# Reshaping an antibody against an XRE-family regulator

Our starting design was an antibody Fv, modelled with its heavy and light chain loops spread across a largely helical face of the target, a DNA-binding transcriptional regulator from Eubacteriales with an XRE-family helix-turn-helix domain.

The target: MNNFYDNVGARIRDLRETNRYTREQLSELAEISPKFLYEIETGKKGFSADTLYRIAKSLAVSSEYILSGNNQYIYDGKVINTLNLFNNSQVVKIEELLKLIYEIII

The starting antibody: VH: EVQLVESGGGLVQPGGSLRLSCAASGFTFSDHNMHWVRQAPGKGLEWVGWIYPGSGDTNYADSVKGRFTISADTSKNTAYLQMNSLRAEDTAVYYCARRPPFSPYSLLPRPYLDYWGQGTLVTVSS VL: DIQMTQSPSSLSASVGDRVTITCRASQDVRVYLAWYQQKPGKAPKLLIYSASSLQSGVPSRFSGSGSGTDFTLTISSLQPEDFATYYCQQGFSSPWTFGQGTKVEIK

Backbone model:
Amino acid sequence: MNNFYDNVGARIRDLRETNRYTREQLSELAEISPKFLYEIETGKKGFSADTLYRIAKSLAVSSEYILSGNNQYIYDGKVINTLNLFNNSQVVKIEELLKLIYEIII
Amino acid sequence: EVQLVESGGGLVQPGGSLRLSCAASGFTFSDHNMHWVRQAPGKGLEWVGWIYPGSGDTNYADSVKGRFTISADTSKNTAYLQMNSLRAEDTAVYYCARRPPFSPYSLLPRPYLDYWGQGTLVTVSS
Amino acid sequence: DIQMTQSPSSLSASVGDRVTITCRASQDVRVYLAWYQQKPGKAPKLLIYSASSLQSGVPSRFSGSGSGTDFTLTISSLQPEDFATYYCQQGFSSPWTFGQGTKVEIK
């Protein structure tokens, strides 16, 4: 059992369905077989970096989003530059503060 | 210069077997999906299947699935089409053709065949 | 499977004529439409890819247009070497499918 590949496969399937591609369509665009795409989507097979890149490009998302679920859009450089002013121990505290703010606003 | 040369066609009886070869040169063979497309006499084009020699991944048309096997030998830059349980409706000129490689620099996927071999005739007849 | 229907099935034309061939897909194929030329006894030759892009070495009198389900191949001024059969092909969905062909004959 491999939760990583299960999660990655499910994310690929969700992205494919959001783009309204059948498996036959996405597999063609990524230049892999529909059978291989099915095995990837169901977490039954791992895949190479080349395959990951083909799928990510075909879905118009970053490979990082497919691997981890992190959003393909990140904050602009001003926000990132501000966060970079803090050392690692300070960033942990900032993260906790941002989580609290999110919980209050939502 | 990109070249694709098919061979192995001929006359065969129904239920028989035949193996076609597609010798490739002038490009990096393992980077390209290699396709087989057939054309019955006086008829249009029908996609048969492909192999990606780099991984061995294959896909087949439903009409040939289970009877035909596509393989490749990257050391010989050659793709093969093994045809078993041949039927009269398999009579055709068989072309091998290549797909452009997957490119990180291309804005769009390239699902078309940019170079074709000359074809080899397979006749399935009693 | 996505069915590709060409019109007309055949046509007769004179050198210098403008020729238009259409291809209709049974489902949206976006821009993943290619055109091929085939002369008797020869392999098909790629003319147009991605609906409208001209393959290297193909004369500029050939052009393609369309997206979705309706596509057109145009030969602006027919030349003697253009008498052939023309095929469209969708590459959006497996399996790839071809139109039935359009034969262009000398009048």

Every structure and outcome here came from a computer prediction of the interface, and none was checked by experiment. Antibody residues carry H: or L: for the heavy or light chain, target residues carry no prefix, and numbering runs sequentially along each chain.

At the centre, H:Arg99 formed salt bridges with Glu28 and Glu31, and L:Trp96 hydrogen-bonded to Glu28. Next door, H:Pro109, L:Tyr32 and L:Phe92 gathered around Leu29. H:Trp50 and H:Asp57 met the loop at Ser33, while H:Phe102 reached the helix bearing Tyr53, Arg54 and Lys57. This antibody was the first parent, meaning the best design so far, against which each new one was compared.

## L:phenylalanine 92 to tyrosine and L:serine 94 to lysine

This pair was predicted to be severely damaging. L:Phe92 had rested against Tyr21, Gln25 and Leu29, and L:Ser94 had shared a backbone hydrogen bond with Glu24. The new design could not be placed reliably on the target, so its contacts offered no explanation.

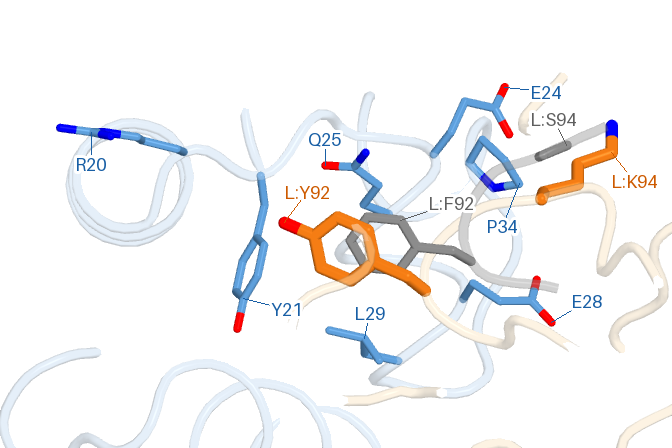
L:phenylalanine 92 to tyrosine and L:serine 94 to lysine near Tyr21, Glu24 and Leu29, with old side chains gray, new ones orange and target residues blue. The close-ups each come from a single predicted structure, whose polar contacts are dashed; the discussion ignores those that don't recur across predictions.

## H:phenylalanine 102 to methionine and H:serine 106 to tyrosine

The predicted effect was positive, and this design became the parent. H:Met102 touched the same residues as the phenylalanine had, Ala30, Glu31, Tyr53, Arg54 and Lys57, while H:Tyr106 kept the backbone hydrogen bond to Lys57. Flexible methionine may have fitted more comfortably, but the unchanged contacts singled out neither replacement.

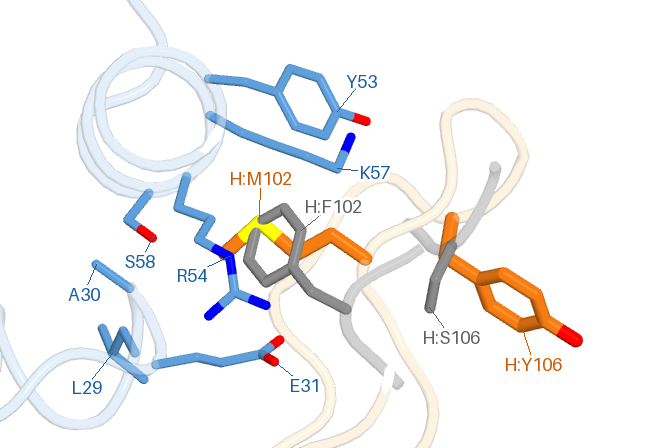
H:phenylalanine 102 to methionine and H:serine 106 to tyrosine, with Tyr53, Arg54 and Lys57.

## L:tryptophan 96 to lysine

Lysine was predicted to be highly advantageous and was carried forward. Where tryptophan had offered Glu28 a neutral hydrogen bond, L:Lys96 made a salt bridge. H:Arg99 gave up its own bridge to Glu28 but kept the one to Glu31, against which H:Asn33 and H:Tyr52 now settled. Giving each glutamate its own positive partner probably explained the gain.

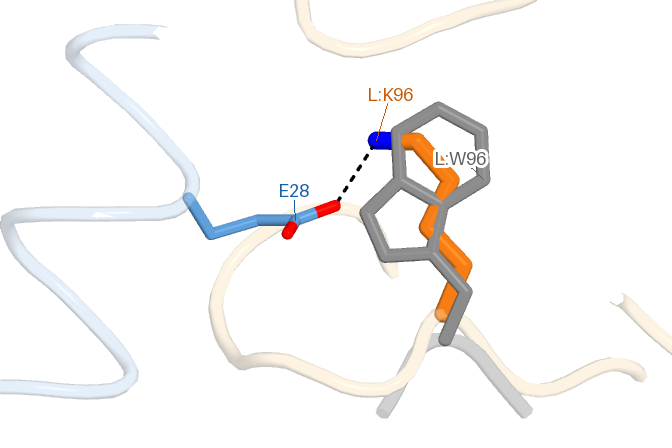
L:tryptophan 96 to lysine beside Glu28.

## H:tyrosine 106 to arginine, L:tyrosine 32 to methionine and L:glycine 91 to tyrosine

Together these had a strongly negative predicted effect. Their own contacts changed little, but the antibody shifted and H:Arg99 lost its hydrogen bonds to the backbone of Glu28 and Leu29. A ring in place of glycine may have crowded the centre, although that replacement was not tested alone.

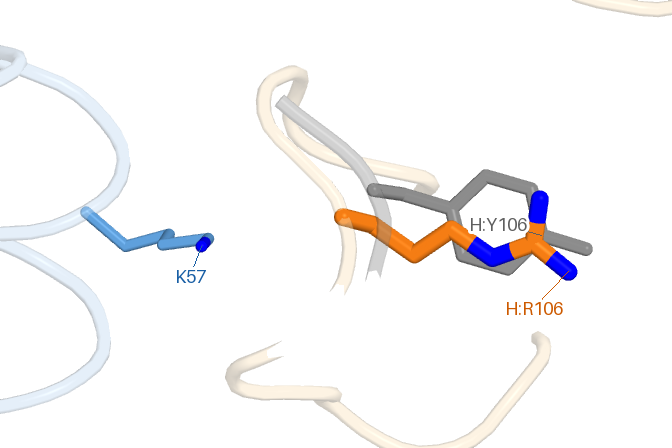
H:tyrosine 106 to arginine beside Lys57.

## L:serine 93 to arginine

This replacement was predicted to be damaging. Arginine lay against Glu24 and Gln25, which serine had only grazed, but formed no salt bridge. Meanwhile L:Arg30 lost contact with Asn19 and Tyr21, and L:Ser94 with Glu28, suggesting that the longer side chain cost its neighbours more than it added.

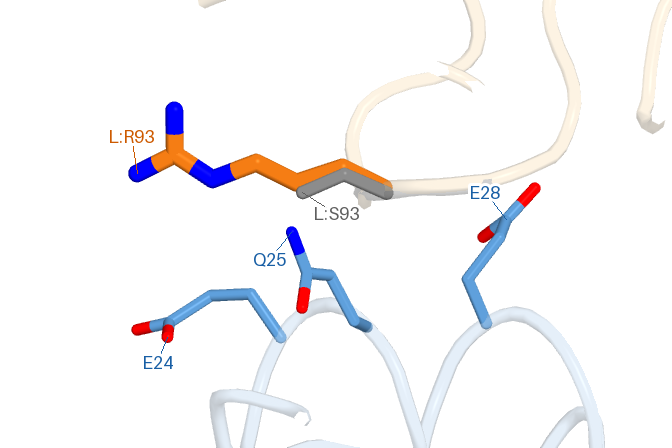
L:serine 93 to arginine, with Glu24, Gln25 and Glu28.

## H:aspartate 57 to leucine

The predicted effect of leucine was strongly negative. H:Asp57 had hydrogen-bonded to both the backbone and the side chain of Ser33. Leucine found hydrophobic company in Ile32 and Phe36, but its side chain could accept neither bond, and the packing apparently did not compensate.

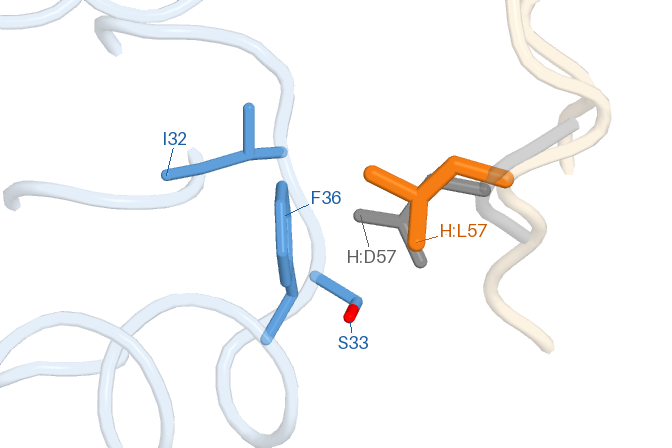
H:aspartate 57 to leucine near Ile32, Ser33 and Phe36, with the parent overlaid on the new pose.

## L:tyrosine 32 to tryptophan

Tryptophan was predicted to be tolerated, with no clear gain, so the parent stayed. Both rings leaned on Leu29, which suggested that either aromatic face could cover that leucine.

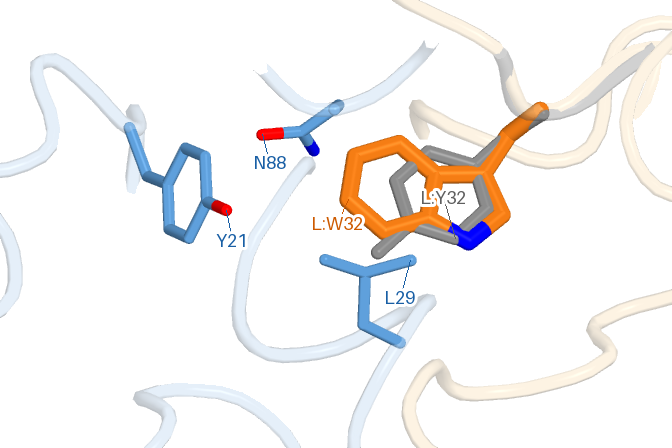
L:tyrosine 32 to tryptophan near Tyr21, Leu29 and Asn88, with the parent overlaid on the new pose.

## H:tyrosine 52 to phenylalanine

Here the predicted effect was about neutral, and tyrosine was retained. Removing the hydroxyl removed a hydrogen bond to Asp50, while the ring remained against Glu31 and Arg54. That bond therefore seemed to contribute little.

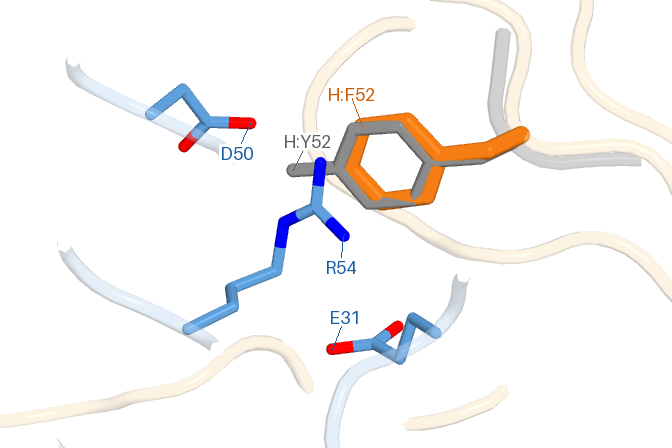
H:tyrosine 52 to phenylalanine, with Glu31, Asp50 and Arg54.

## H:aspartate 57 to threonine, H:proline 104 to leucine and H:leucine 107 to aspartate

This design was predicted to be very damaging. H:Leu104 gained packing and a backbone hydrogen bond with Tyr53, but neither H:Thr57 nor H:Asp107 held a stable contact. Both hydrogen bonds to Ser33 disappeared, as did its contact with H:Trp50. Given the earlier leucine result at H:57, releasing Ser33 was a plausible cause.

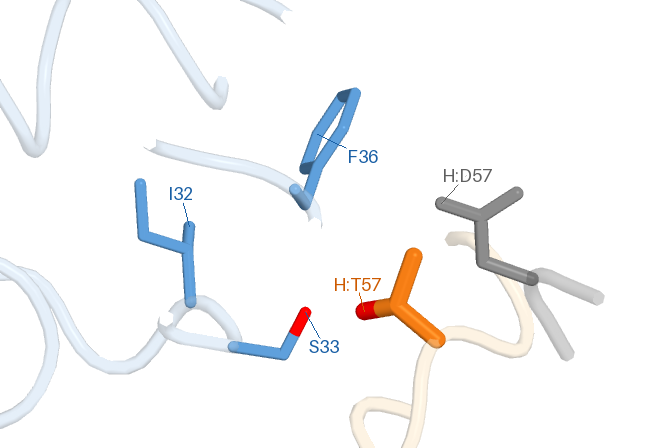
H:aspartate 57 to threonine, with Ile32, Ser33 and Phe36.

## H:arginine 99 to asparagine and L:glycine 91 to threonine

A large negative effect was predicted for this pair. Short, neutral asparagine scarcely reached Glu31, giving up arginine's salt bridge and its bonds to the backbone of Glu28 and Leu29. L:Thr91, like glycine, only brushed the target. The lost arginine contacts were the likelier explanation, though threonine may have contributed.

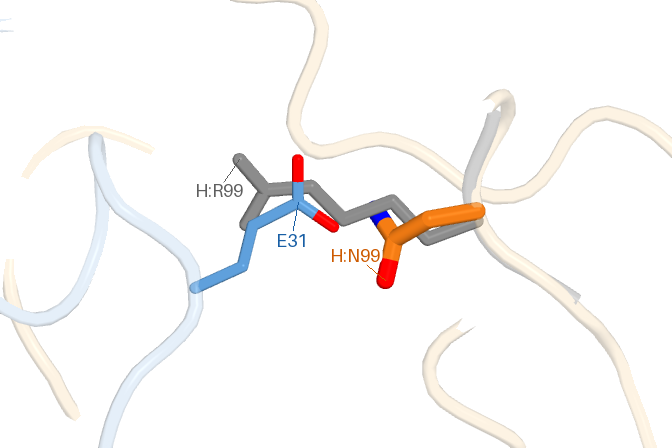
H:arginine 99 to asparagine beside Glu31, with the parent overlaid on the new pose.

## H:tyrosine 52 to phenylalanine, H:arginine 99 to threonine and H:proline 109 to glycine

The combination was predicted to be severely damaging, and no dependable arrangement of the complex emerged. Since H:Phe52 had been tolerated alone, suspicion fell on the other two replacements. They removed the arginine's central polar contacts and a rigid proline that had rested on Leu29 and Ser58.

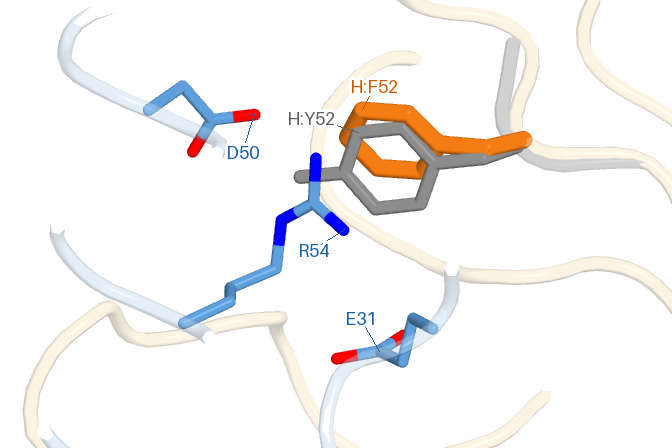
H:tyrosine 52 to phenylalanine near Glu31, Asp50 and Arg54, with the new design overlaid on the parent's pose.

## H:proline 109 to valine and L:lysine 96 to tryptophan

The predicted effect was sharply negative. Valine kept Leu29 but lost Ser58, and the restored tryptophan traded lysine's salt bridge with Glu28 for a hydrogen bond. H:Arg99 again bridged to Glu28. This looked like a reversal of the earlier lysine gain, with valine's share unresolved.

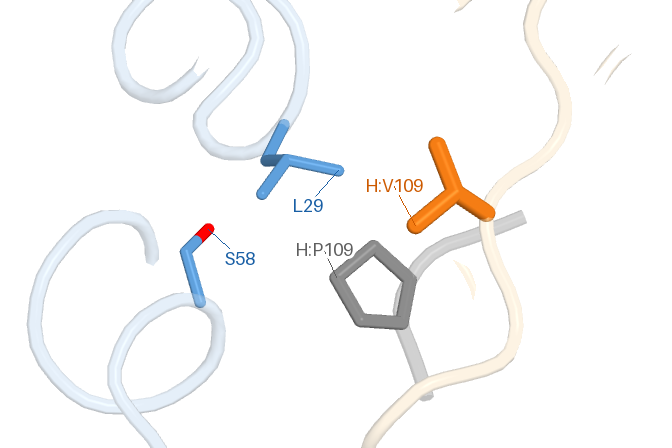
H:proline 109 to valine, with Leu29 and Ser58.

## H:methionine 102 to glycine, H:leucine 107 to serine and L:phenylalanine 92 to tyrosine

These three were predicted to be highly damaging. Glycine surrendered methionine's packing against Tyr53, Arg54 and Lys57, the antibody moved, and H:Tyr106 lost its backbone bond to Lys57. L:Tyr92 preserved the phenylalanine's contacts and H:Ser107 remained peripheral, so the emptied space at H:102 seemed the most likely cause.

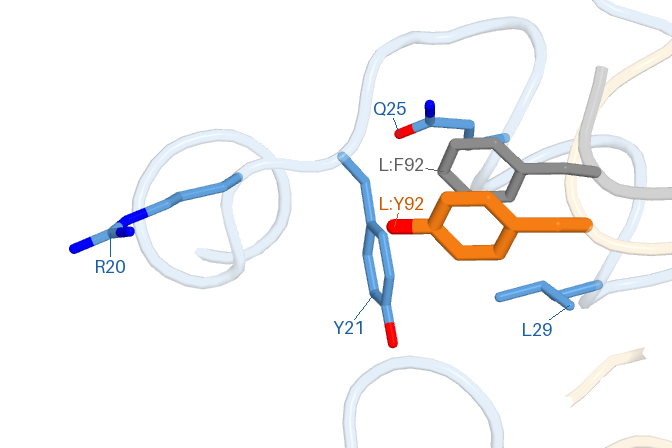
L:phenylalanine 92 to tyrosine, with Tyr21, Gln25 and Leu29.

## H:arginine 99 to leucine and H:proline 109 to valine

For this design the predicted effect was negative. Leucine still lay against Glu31, but lacked arginine's salt bridge and hydrogen bonds, and valine again let go of Ser58. The retained packing might explain why the loss was smaller than with asparagine or threonine at H:99, although the accompanying replacements differed.

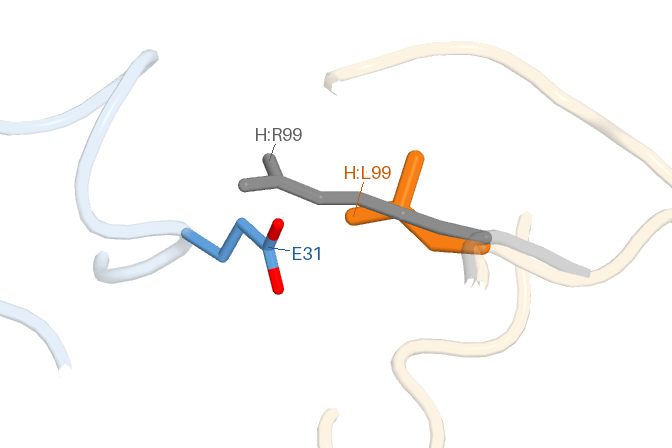
H:arginine 99 to leucine beside Glu31, with the parent overlaid on the new pose.

## H:methionine 102 to tryptophan

Tryptophan here was predicted to be damaging. It kept methionine's partners, added Leu29, Ala30 and Glu31, and even hydrogen-bonded to Glu31. The contacts did not explain the loss; perhaps the large, rigid ring fitted awkwardly.

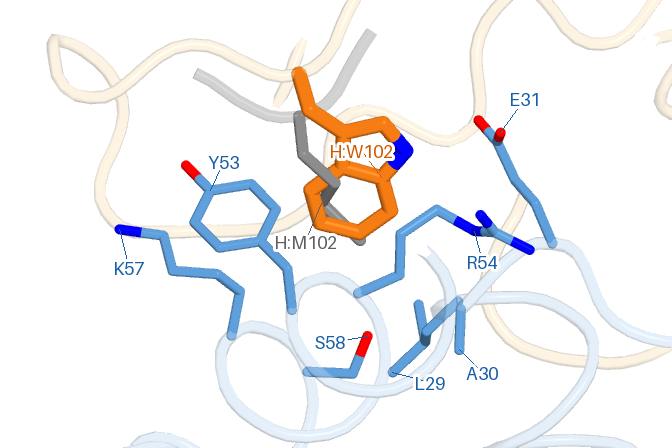
H:methionine 102 to tryptophan, with Glu31, Tyr53, Arg54 and Lys57.

## L:glycine 91 to phenylalanine and L:lysine 96 to tyrosine

The two rings had a strongly negative predicted effect. L:Phe91 found no lasting contact, and L:Tyr96 offered Glu28 a hydrogen bond in place of the salt bridge. H:Trp50 and H:Asn59 also bonded to Glu28, while H:Trp50 and H:Asp57 lost contacts with Ser33. Neutral donors seemed a poor substitute for charge, though bulk at L:91 may also have mattered.

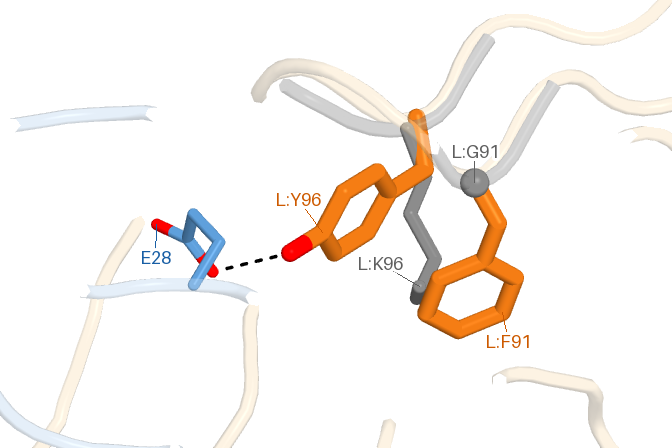
L:glycine 91 to phenylalanine and L:lysine 96 to tyrosine near Glu28, with the parent overlaid on the new pose.

## H:proline 109 to phenylalanine and L:serine 94 to arginine

These replacements were predicted to be very damaging. Phenylalanine retained Leu29 and Ser58, while arginine kept the backbone bond to Glu24 and lay against Glu24 and Pro34 instead of Glu28. However, the antibody shifted, and H:Ser103 and H:Tyr106 both lost backbone bonds to Lys57. Accommodating the larger side chains probably displaced that loop.

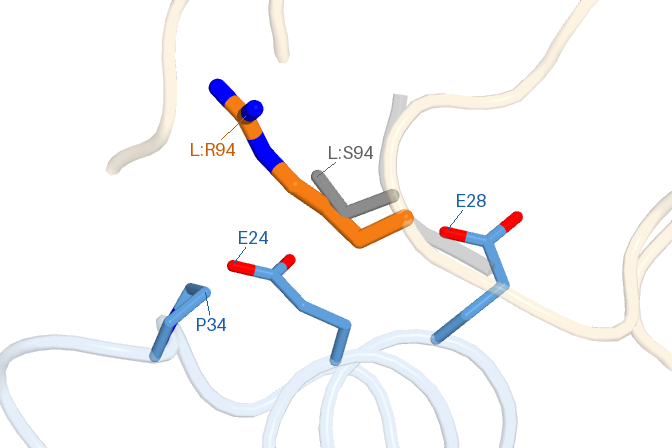
L:serine 94 to arginine near Glu24, Glu28 and Pro34, with the parent overlaid on the new pose.

## H:tyrosine 52 to arginine, H:proline 101 to arginine and L:tyrosine 32 to tryptophan

This set was predicted to be advantageous, and all three replacements were kept. H:Arg52 formed salt bridges with Glu31 and Asp50, where tyrosine had made only neutral contacts, although it sat close to the like-charged Arg54. H:Arg101 had no consistent target contact, and L:Trp32, neutral on its own, still covered Leu29. The new bridges were a plausible explanation, but an effect of H:Arg101 on loop shape could not be excluded.

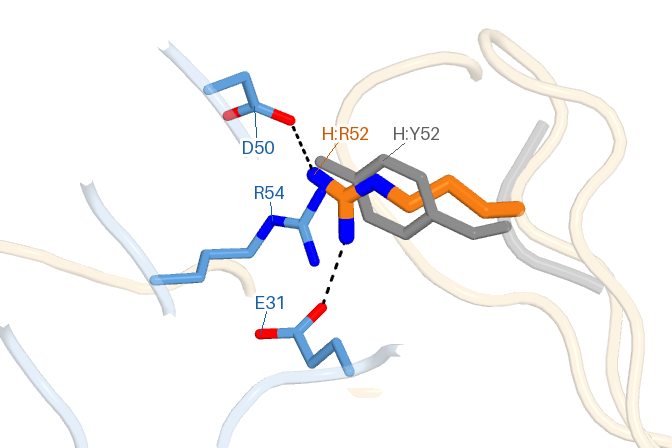
H:tyrosine 52 to arginine near Glu31, Asp50 and Arg54, with the parent overlaid on the new pose.

## The resulting antibody and what the target favored

That last design was the best overall, with a confidently modelled interface and a large predicted advantage over the start. It carried H:Arg52, H:Arg101, H:Met102, H:Tyr106, L:Trp32 and L:Lys96.

Its sequence: VH: EVQLVESGGGLVQPGGSLRLSCAASGFTFSDHNMHWVRQAPGKGLEWVGWIRPGSGDTNYADSVKGRFTISADTSKNTAYLQMNSLRAEDTAVYYCARRPRMSPYYLLPRPYLDYWGQGTLVTVSS VL: DIQMTQSPSSLSASVGDRVTITCRASQDVRVWLAWYQQKPGKAPKLLIYSASSLQSGVPSRFSGSGSGTDFTLTISSLQPEDFATYYCQQGFSSPKTFGQGTKVEIK

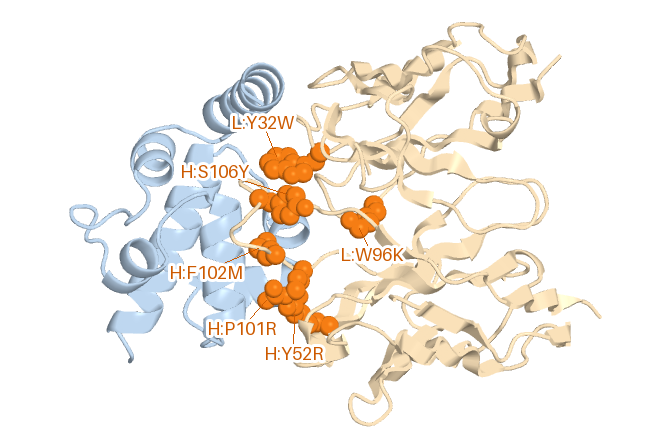
The whole final complex, with the target pale blue, the antibody pale orange and side chains differing from the start as orange spheres.

Above all, the predictions favored positive side chains placed to pair with the target's acids: L:Lys96 with Glu28, H:Arg99 with Glu31 and, less certainly, H:Arg52 with Glu31 and Asp50. Around these they favored aspartate at H:57 to hydrogen-bond with Ser33, a flexible hydrophobic methionine at H:102, and a loop whose backbone reached Lys57. Leu29 was well covered by H:Pro109, L:Phe92 and either tyrosine or tryptophan at L:32.

The predictions went against designs that removed the charge at L:96 or H:99, released Ser33, or put glycine or tryptophan at H:102. Arginine at L:93 also fared poorly, as did larger residues at L:91 and L:94, though these were tried only in combinations. On this surface, well-placed charges and preserved hydrogen bonds appeared to count for more than added bulk.